Target: RES domain-containing protein from Sphingomonadales, possibly a single domain of it.

Target sequence: MDVWPDNWPIVRAFTAISTQWRTAPIGMGAYRYLGLDYTAAKAGLEMAGITVTAEQWKGVRVMERAATIELNGGEG

Starting nanobody (VHH), numbered sequentially along the chain: QVQLVESGGALVQPGGSLRLSCAASGFTIEYGILRWYRQAPGKEREWVAGMMKILNHISYEDSVKGRFTISRDDARNTVYLQMNSLKPEDTAVYYCNVGLLGEYWGQGTQVTVSS

Structure prediction before any mutation:
């Protein structure tokens, strides 16, 4: 049983849409991540049968910002 | 109440090693976006290393690649930074950062590398 606040719906939603990134070329064969494509993300959540509250969506947006910084900070 | 606490900072000689810890309470780090930053005196805070379990992604700033290792212990809800082959240029206050239900920062731990 999870003893922390229930953040699993946020993680589930983010995982389902974490393949839908907008990118832009920045030269020298490199790309910058701009954030999630929300139209594609909405479609992905609908097809997966996932609904999120407005409060949960704020958590998804925090994960999106943190992930964008990480993806742009290095080439793993 | 959400809290991150860094520890493990110390004074070491060049070439030495340290392991920094970042213990989290009030939330679960397992699926968070985990990062370490550092800030040297008179400089802006800079990103050092990051990891995301969800995307199976680990990355390092170029100057620490091969010397530093980010890791986590989900059972202890703790993030680590193993620092090897330390140089005077690594002297800084080190901060952990977690993106999950908000952006959370610790208070920092001082690492000093000098002879």
């Amino acid at each position: 049983m999870d003893v922390w606040p229930d953040n699993w719906p946020i993680v589930r939603a983010f995982t389902a849409i974490s393949t839908q990134w907008r990118t832009a070329p920045i030269g020298m064969g490199a790309y910058r991540y701009l954030g999630l494509d929300y139209t594609a993300a909405k479609a992905g959540l609908e097809m997966a049968g996932i609904t999120v509250t407005a409060e949960q969506w704020k958590g998804v947006r925090v994960m999106e910002r943190a992930a964008t910084i990480e993806l742009n900070g290095g080439e793993g | 109440q959400v809290q991150l606490v860094e520890s493990g900072g110390a004074l070491v000689q060049p070439g030495g090693s340290l392991r920094l810890s970042c213990a989290a309470s009030g939330f679960t780090i397992e699926y968070g976006i985990l990062r370490w930053y550092r800030q040297a005196p008179g400089k802006e805070r800079e990103w050092v290393a990051g990891m995301m379990k969800i995307l199976n992604h680990i990355s390092y700033e170029d100057s620490v690649k091969g010397r530093f290792t980010i890791s986590r212990d989900d059972a202890r809800n703790t993030v680590y930074l193993q620092m090897n082959s330390l140089k005077p240029e690594d002297t800084a206050v080190y901060y952990c950062n977690v993106g999950l239900l908000g952006e959370y920062w610790g208070q920092g731990t001082q690492v000093t590398v000098s002879s």

All structures and binding effects here are computed predictions, not measurements.

## Round 1: F27R and T28L

Both substitutions fall in the binder's first variable loop, CDR1. The starting design has no reliable placement on the target, so F27 and T28 have no assignable contacts. The variant scores about level with the start, which remains the working design. It also fails to dock convincingly, leaving no interface to interpret.

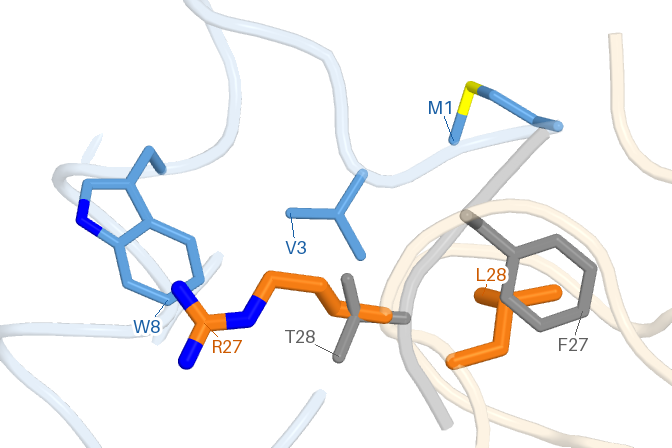
F27R and T28L near target M1, V3 and W8, with the old binder laid onto the new pose (old side chains gray, new ones orange, target residues blue). In every panel, a dashed line is a polar contact in that particular model; the text goes by what most predictions agree on, which may be fewer bonds.

## Round 2: T28P and I33V

CDR1 residues T28 and I33, neither with a defined partner, become proline and the smaller valine. The pair is predicted to improve binding and enters the working design. The nanobody now docks, with P28 against target W4 and V33 against target A66 and E70. Proline may steady the loop while offering its ring to the tryptophan, and valine may fit more easily against the helix. Their contributions cannot be separated.

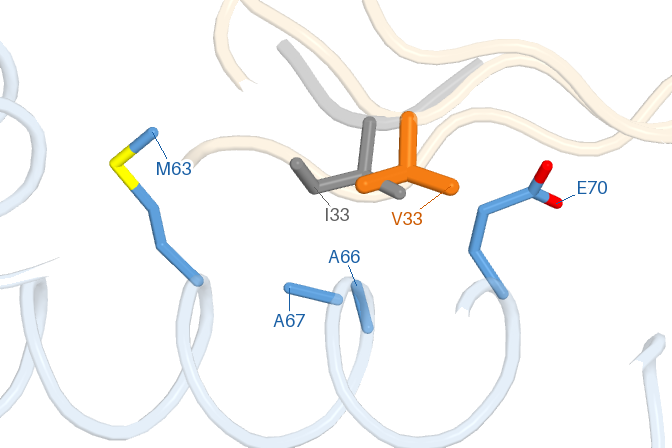
I33V beside target M63, A66, A67 and E70.

## Round 3: G50S and G102V

Two binder glycines acquire side chains: G50 in CDR2, which grazes target E70, and G102 in CDR3, which grazes target V62. Predicted binding is essentially unchanged, and neither substitution is kept.

S50 hydrogen-bonds to target E70, while V102 finds no lasting partner. Binder R35 gains a salt bridge to E70, binder H57 bonds to its backbone, and binder L101 meets target V62. However, binder V33 loses target A66, and binder W47 loses target G73 and G74. Gains and losses plausibly cancel.

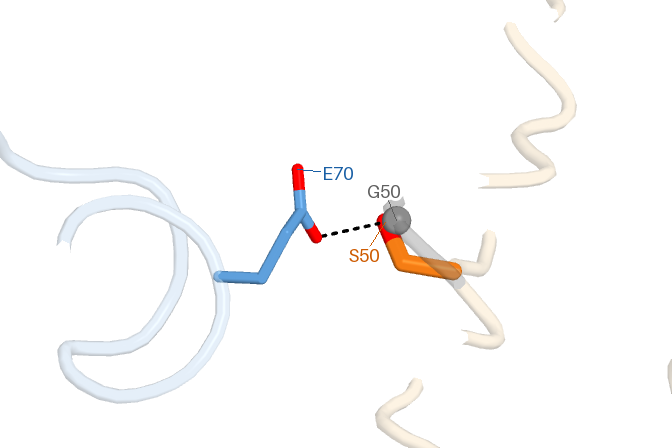
G50S next to target E70.

## Round 4: M52L, G99L and G102R

In CDR2, M52 rests on target F14 and A67. In CDR3, G99 and G102 only brush target A66 and V62, respectively. With the three substitutions the modelled interface improves, and all are carried forward.

L52 keeps A67 but gives up F14, L99 sits against A66, and R102 has no consistent contact. A small alanine leaves room on a helix for a larger nonpolar partner, so filling that space with L99 is a reasonable, though unisolated, explanation.

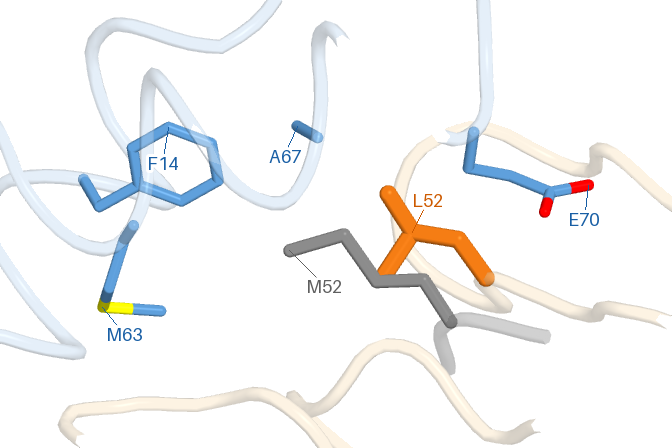
M52L among target F14, M63, A67 and E70.

## Round 5: G26K and L34V

Within CDR1, G26 lightly touches target D2, and L34 has no regular target contact. This variant scores above the working design and replaces it. K26 lies against D2, where opposite charges may help, although no salt bridge appears. V34 stays off the interface, so any effect it has is probably indirect.

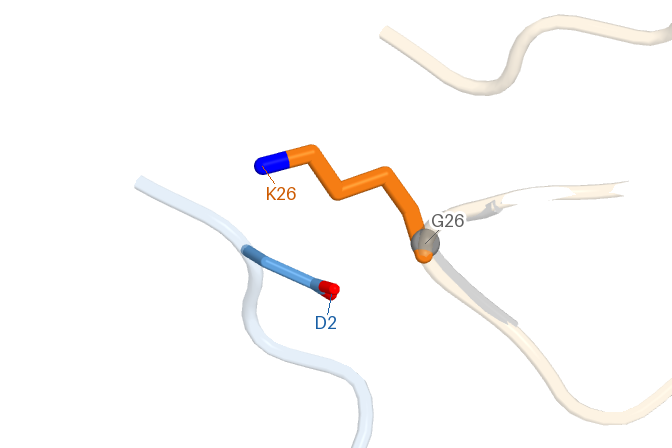
G26K beside target D2.

## Round 6: G50N and L100W

Binder G50 sits at the edge of target E70, while L100 in CDR3 nestles against target W4 and M63. Enlarging both is predicted to impair binding severely, and the working design stands. The variant has no dependable docking position. Tryptophan may be too bulky for the leucine's space, though asparagine could also crowd E70.

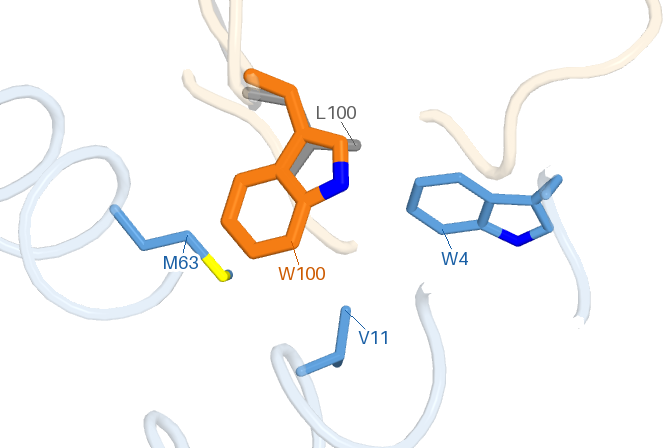
L100W laid onto the earlier pose, with target W4, V11 and M63.

## Round 7: F27I and Y31I

Isoleucine replaces two CDR1 aromatics: F27, which contacts target W4, and Y31, which contacts target W8 and V11. The result scores far below the working design and is dropped. No reliable complex forms in the model. Isoleucine is nonpolar, but its branched shape probably cannot reproduce the broad contact of a ring against tryptophan.

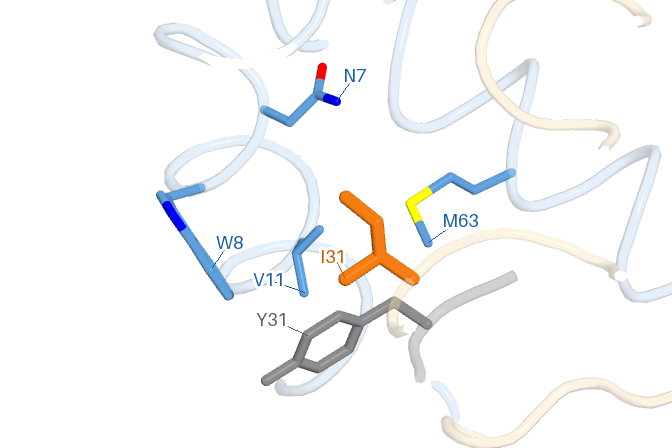
Y31I near target N7, W8, V11 and M63.

## Round 8: Y31R and H57I

Binder Y31 covers target W8 and V11. H57, in CDR2, hydrogen-bonds to target E70 and leans on both E70 and L71. These substitutions are predicted to diminish binding sharply, so neither is retained. The nanobody's placement becomes uncertain. Arginine brings charge to a nonpolar patch and isoleucine cannot make the histidine's hydrogen bond; either could be responsible.

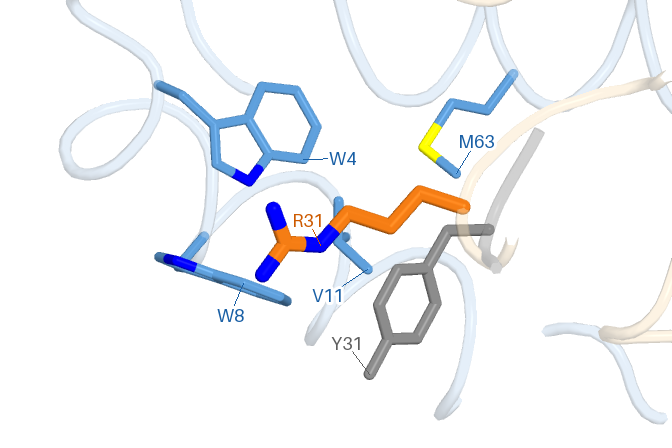
Y31R superimposed on the earlier pose, with target W4, W8, V11 and M63.

## Round 9: K26T and L55G

Binder K26 lies against target D2, and L55 in CDR2 reaches target S18, W21 and L71. The modelled interface deteriorates greatly, leaving the working design as it is. No new contacts can be trusted. Glycine removes a nonpolar side chain and may loosen CDR2, while threonine removes the positive charge near D2.

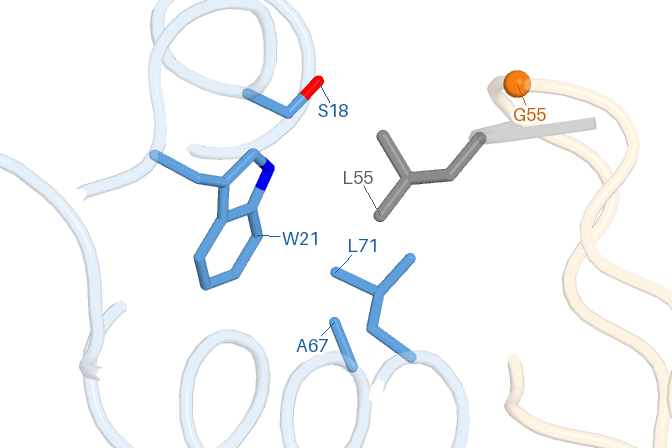
L55G laid onto the earlier pose, with target S18, W21, A67 and L71.

## Round 10: F27M and L101K

Binder F27 touches target W4. L101 in CDR3 spans two helical stretches of the target, contacting W4, N7 and I10 on one and G59 and M63 on the other. The variant scores far below the working design and is set aside.

M27 holds no steady contact, and K101 only skims target W4, N7 and V62. Binder P28 also loses target W8, and binder L55 loses target S18. Lysine likely suits this largely nonpolar groove poorly, and losing the F27 ring may add to the cost.

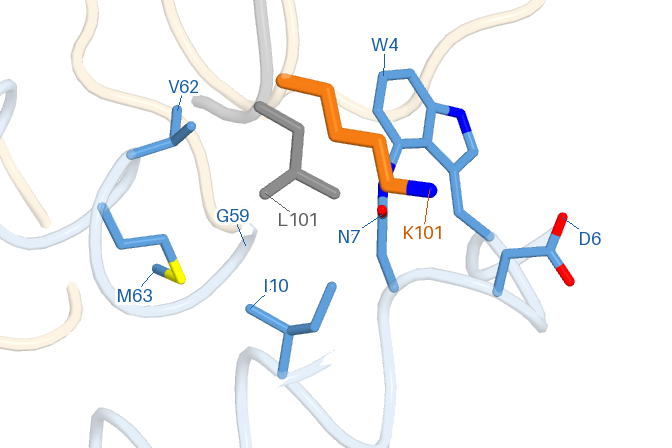
L101K among target W4, D6, N7, I10, G59, V62 and M63.

## Round 11: L99G and L100I

Two adjacent CDR3 leucines change: L99, on target A66, and L100, on target W4 and M63. Together the substitutions are predicted to impair binding heavily, and both leucines stay. The model no longer settles on a docking position. An earlier design docks with G99, which suggests that isoleucine's branching near the backbone at position 100 contributes to the loss.

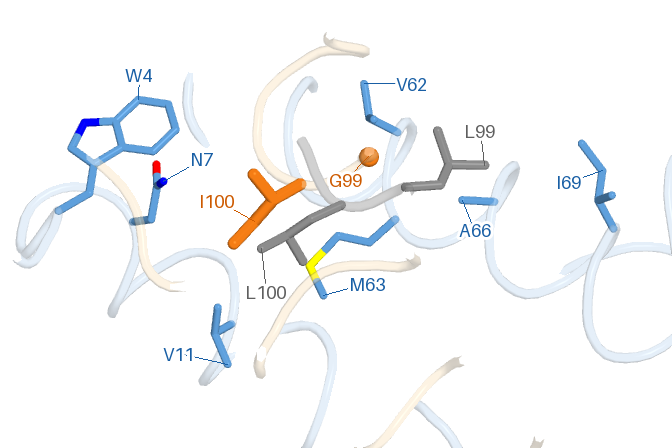
L99G and L100I with target W4, N7, V11, V62, M63, A66 and I69.

## Round 12: V33I and I58T

Binder V33, which contacts target A66 and E70, returns to isoleucine. I58 in CDR2, in marginal contact with E70, becomes threonine. The modelled interface deteriorates markedly, and the pair is discarded. The variant cannot be placed with confidence. Extra bulk at 33 or a shift in CDR2 might be involved, but the contacts do not explain so large an effect.

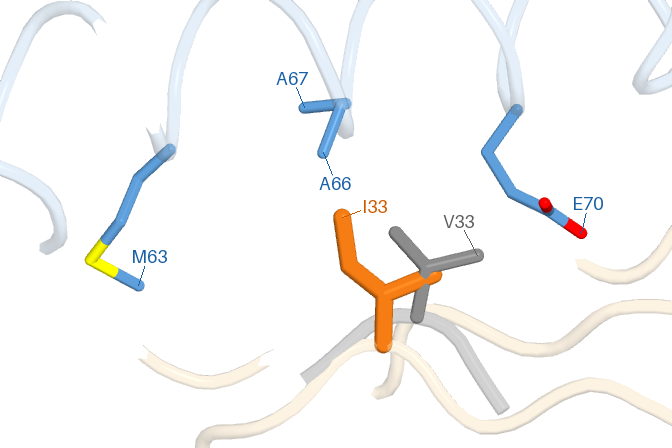
V33I beside target M63, A66, A67 and E70.

## Round 13: P28V and L100I

Binder P28 rests against target W4 and W8, and binder L100 against target W4 and M63. The substitutions are predicted to diminish binding and are not adopted. Only glancing contacts remain at these positions: V28 with target V3, and I100 with target V11, V62 and M63. Both lose W4, suggesting that this tryptophan needs partners of a particular shape as well as nonpolar character.

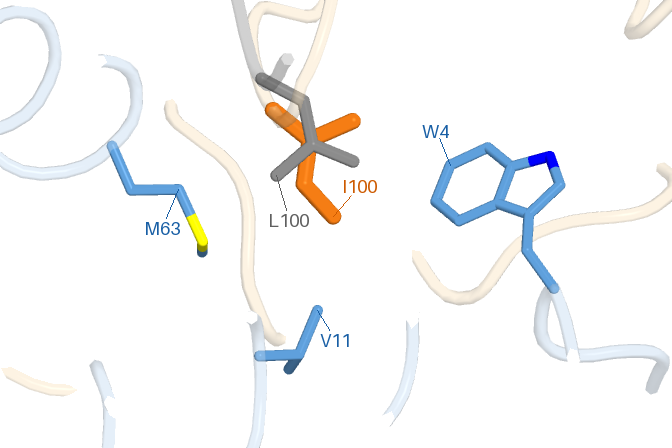
L100I near target W4, V11 and M63.

## Round 14: K53L and I58T

In CDR2, K53 has no persistent target contact and I58 just reaches target E70. The pair is predicted to boost binding substantially, giving a new working design.

L53 still has no partner, and T58 remains marginal. Their neighbors shift instead: binder L52 gains target L71 and binder S59 gains target G73, while binder L55 releases target S18 and L71. The loop may be seated better, though direct contacts do not account for the size of the gain. I58T also appears in round 12, so it is not harmful in every setting.

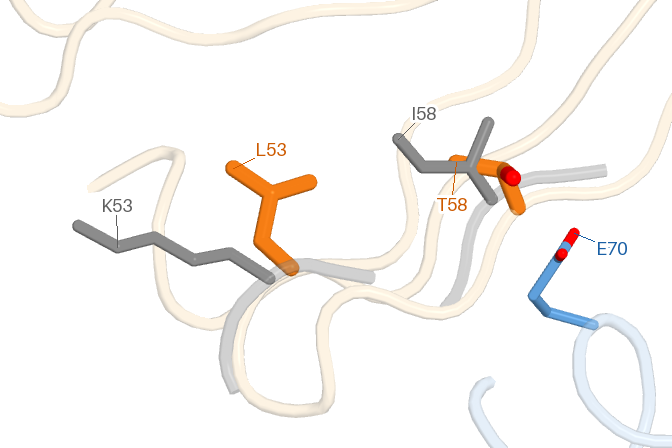
K53L and I58T with target E70.

## Round 15: V33I and E103N

Binder V33 contacts target A66 and E70, whereas E103 in CDR3 has no stable partner on the target. The modelled interface improves, and both substitutions join the working design.

I33 contacts A66 alone, and N103 remains off the target. Elsewhere, target E75 gains a salt bridge with binder R35, plus a hydrogen bond and packing with the binder's framework residue Y37. Removing a negative charge may make this acidic target loop easier to accommodate. The contrast with round 12 suggests that the accompanying changes matter more than the choice between valine and isoleucine at 33.

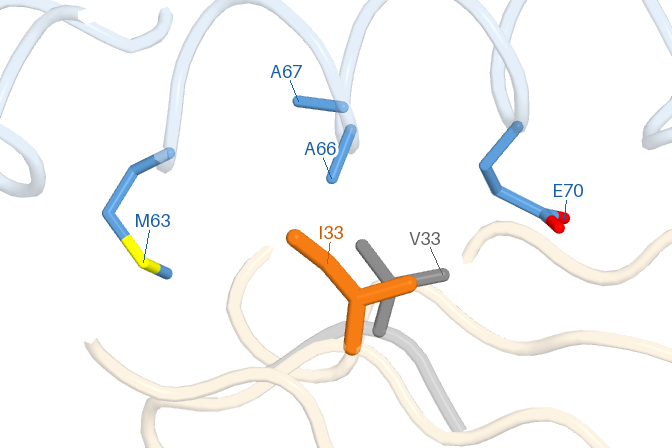
V33I facing target M63, A66, A67 and E70.

## Round 16: Y31H and L52K

Binder Y31 lies on target W8 and V11, and binder L52 on target A67, E70 and L71. Scoring far below the working design, this variant goes no further. It has no credible bound arrangement. Although E70 is nearby, lysine probably pays a price for burying its charge against A67 and L71. Histidine also offers a smaller, more polar ring than tyrosine.

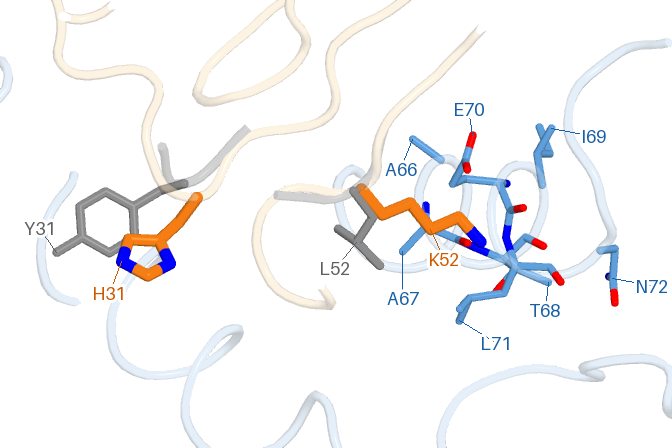
Y31H and L52K laid onto the earlier pose, with target residues A66 through N72.

## Round 17: L52M and L100F

Binder L52 contacts target A67, E70 and L71, while binder L100 contacts target W4 and M63. These nonpolar exchanges are predicted to impair binding, so the leucines are retained.

M52 reaches target F14 and keeps A67 and L71, but loses E70. F100 moves onto target V11, away from both former partners. Binder L55 regains L71, and binder L99 loses target V62. Disturbed CDR3 packing may outweigh the added CDR2 contacts.

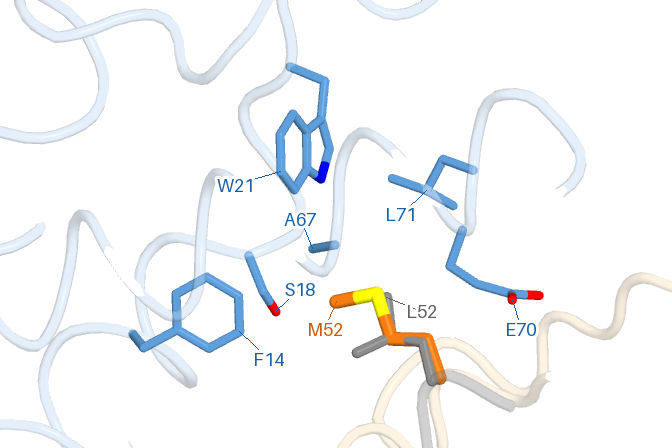
L52M among target F14, S18, W21, A67, E70 and L71.

## Round 18: K26G and L99I

By now binder K26 only grazes target W4, while binder L99 spreads across target V62, M63 and A66. The variant scores below the working design, which is kept. G26 still grazes W4, but I99 holds only A66, and binder I33 picks up M63. Leucine's branch lies farther from the backbone and likely covers the helix better, although losing the lysine's charge could also matter.

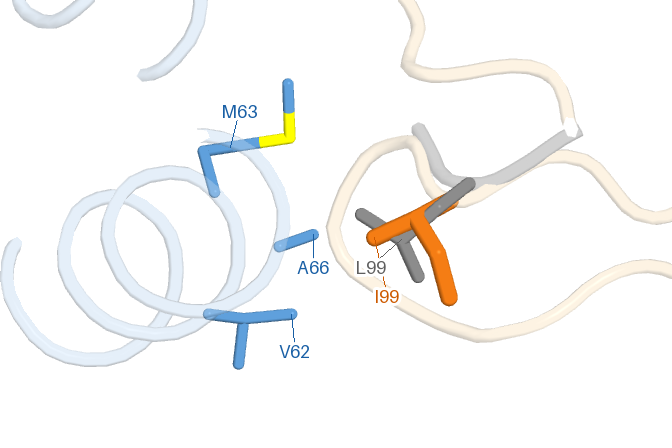
L99I against target V62, M63 and A66.

## Round 19: Y31W, H57N and S59E

Binder Y31 contacts target W8 and V11. Binder H57 and S59 both hydrogen-bond to target E70, with an additional backbone bond from the serine; H57 also rests on target E70 and L71, and S59 on target G73. The three substitutions are predicted to diminish binding greatly, and none is kept.

The docking becomes unreliable. Glutamate may repel E70, asparagine may not reproduce the histidine's contacts, and tryptophan may crowd W8.

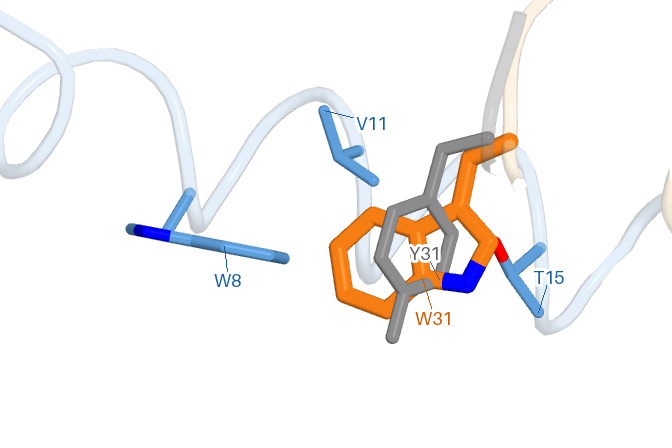
Y31W superimposed on the earlier pose, with target W8, V11 and T15.

## Final design

The best design is the one from round 15, carrying G26K, T28P, L34V, M52L, K53L, I58T, G99L, G102R and E103N, with position 33 back at isoleucine. It scores far above the start and has a confidently modelled interface.

Final sequence: QVQLVESGGALVQPGGSLRLSCAASKFPIEYGIVRWYRQAPGKEREWVAGMLLILNHTSYEDSVKGRFTISRDDARNTVYLQMNSLKPEDTAVYYCNVLLLRNYWGQGTQVTVSS

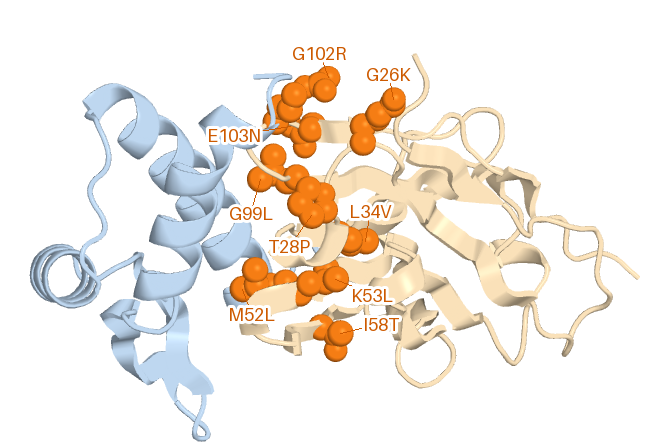
The whole final complex, with the target pale blue, the binder pale orange and side chains that differ from the start as orange spheres.

## What this target wants from a binder

The predictions favor closely fitted nonpolar side chains over the target's helices. In CDR1, the rings of F27, P28 and Y31 cover target W4, W8 and V11. In CDR3, leucines at 99, 100 and 101 surround target M63 and extend to W4, I10, V62 and A66. Binder I33, L52 and I54 add aliphatic contacts with target A66, A67, L71 and F14.

Around this core, the models favor hydrogen-bond donors and positive charges facing acidic residues: binder H57 and S59 at target E70, binder R35 and Y37 at target E75, and binder R102 at target D2. The binder's framework W47 supports the target's tail from G74 to G76.

The predictions disfavor variants that replace the CDR1 rings, reshape the CDR3 leucines, put charge at binder positions 31, 52 or 101, or disrupt the hydrogen bonds to target E70. Because every round combines substitutions, these preferences are inferences, and residues with little direct contact, such as binder L53, T58 and N103, may matter through their effect on the rest of the interface.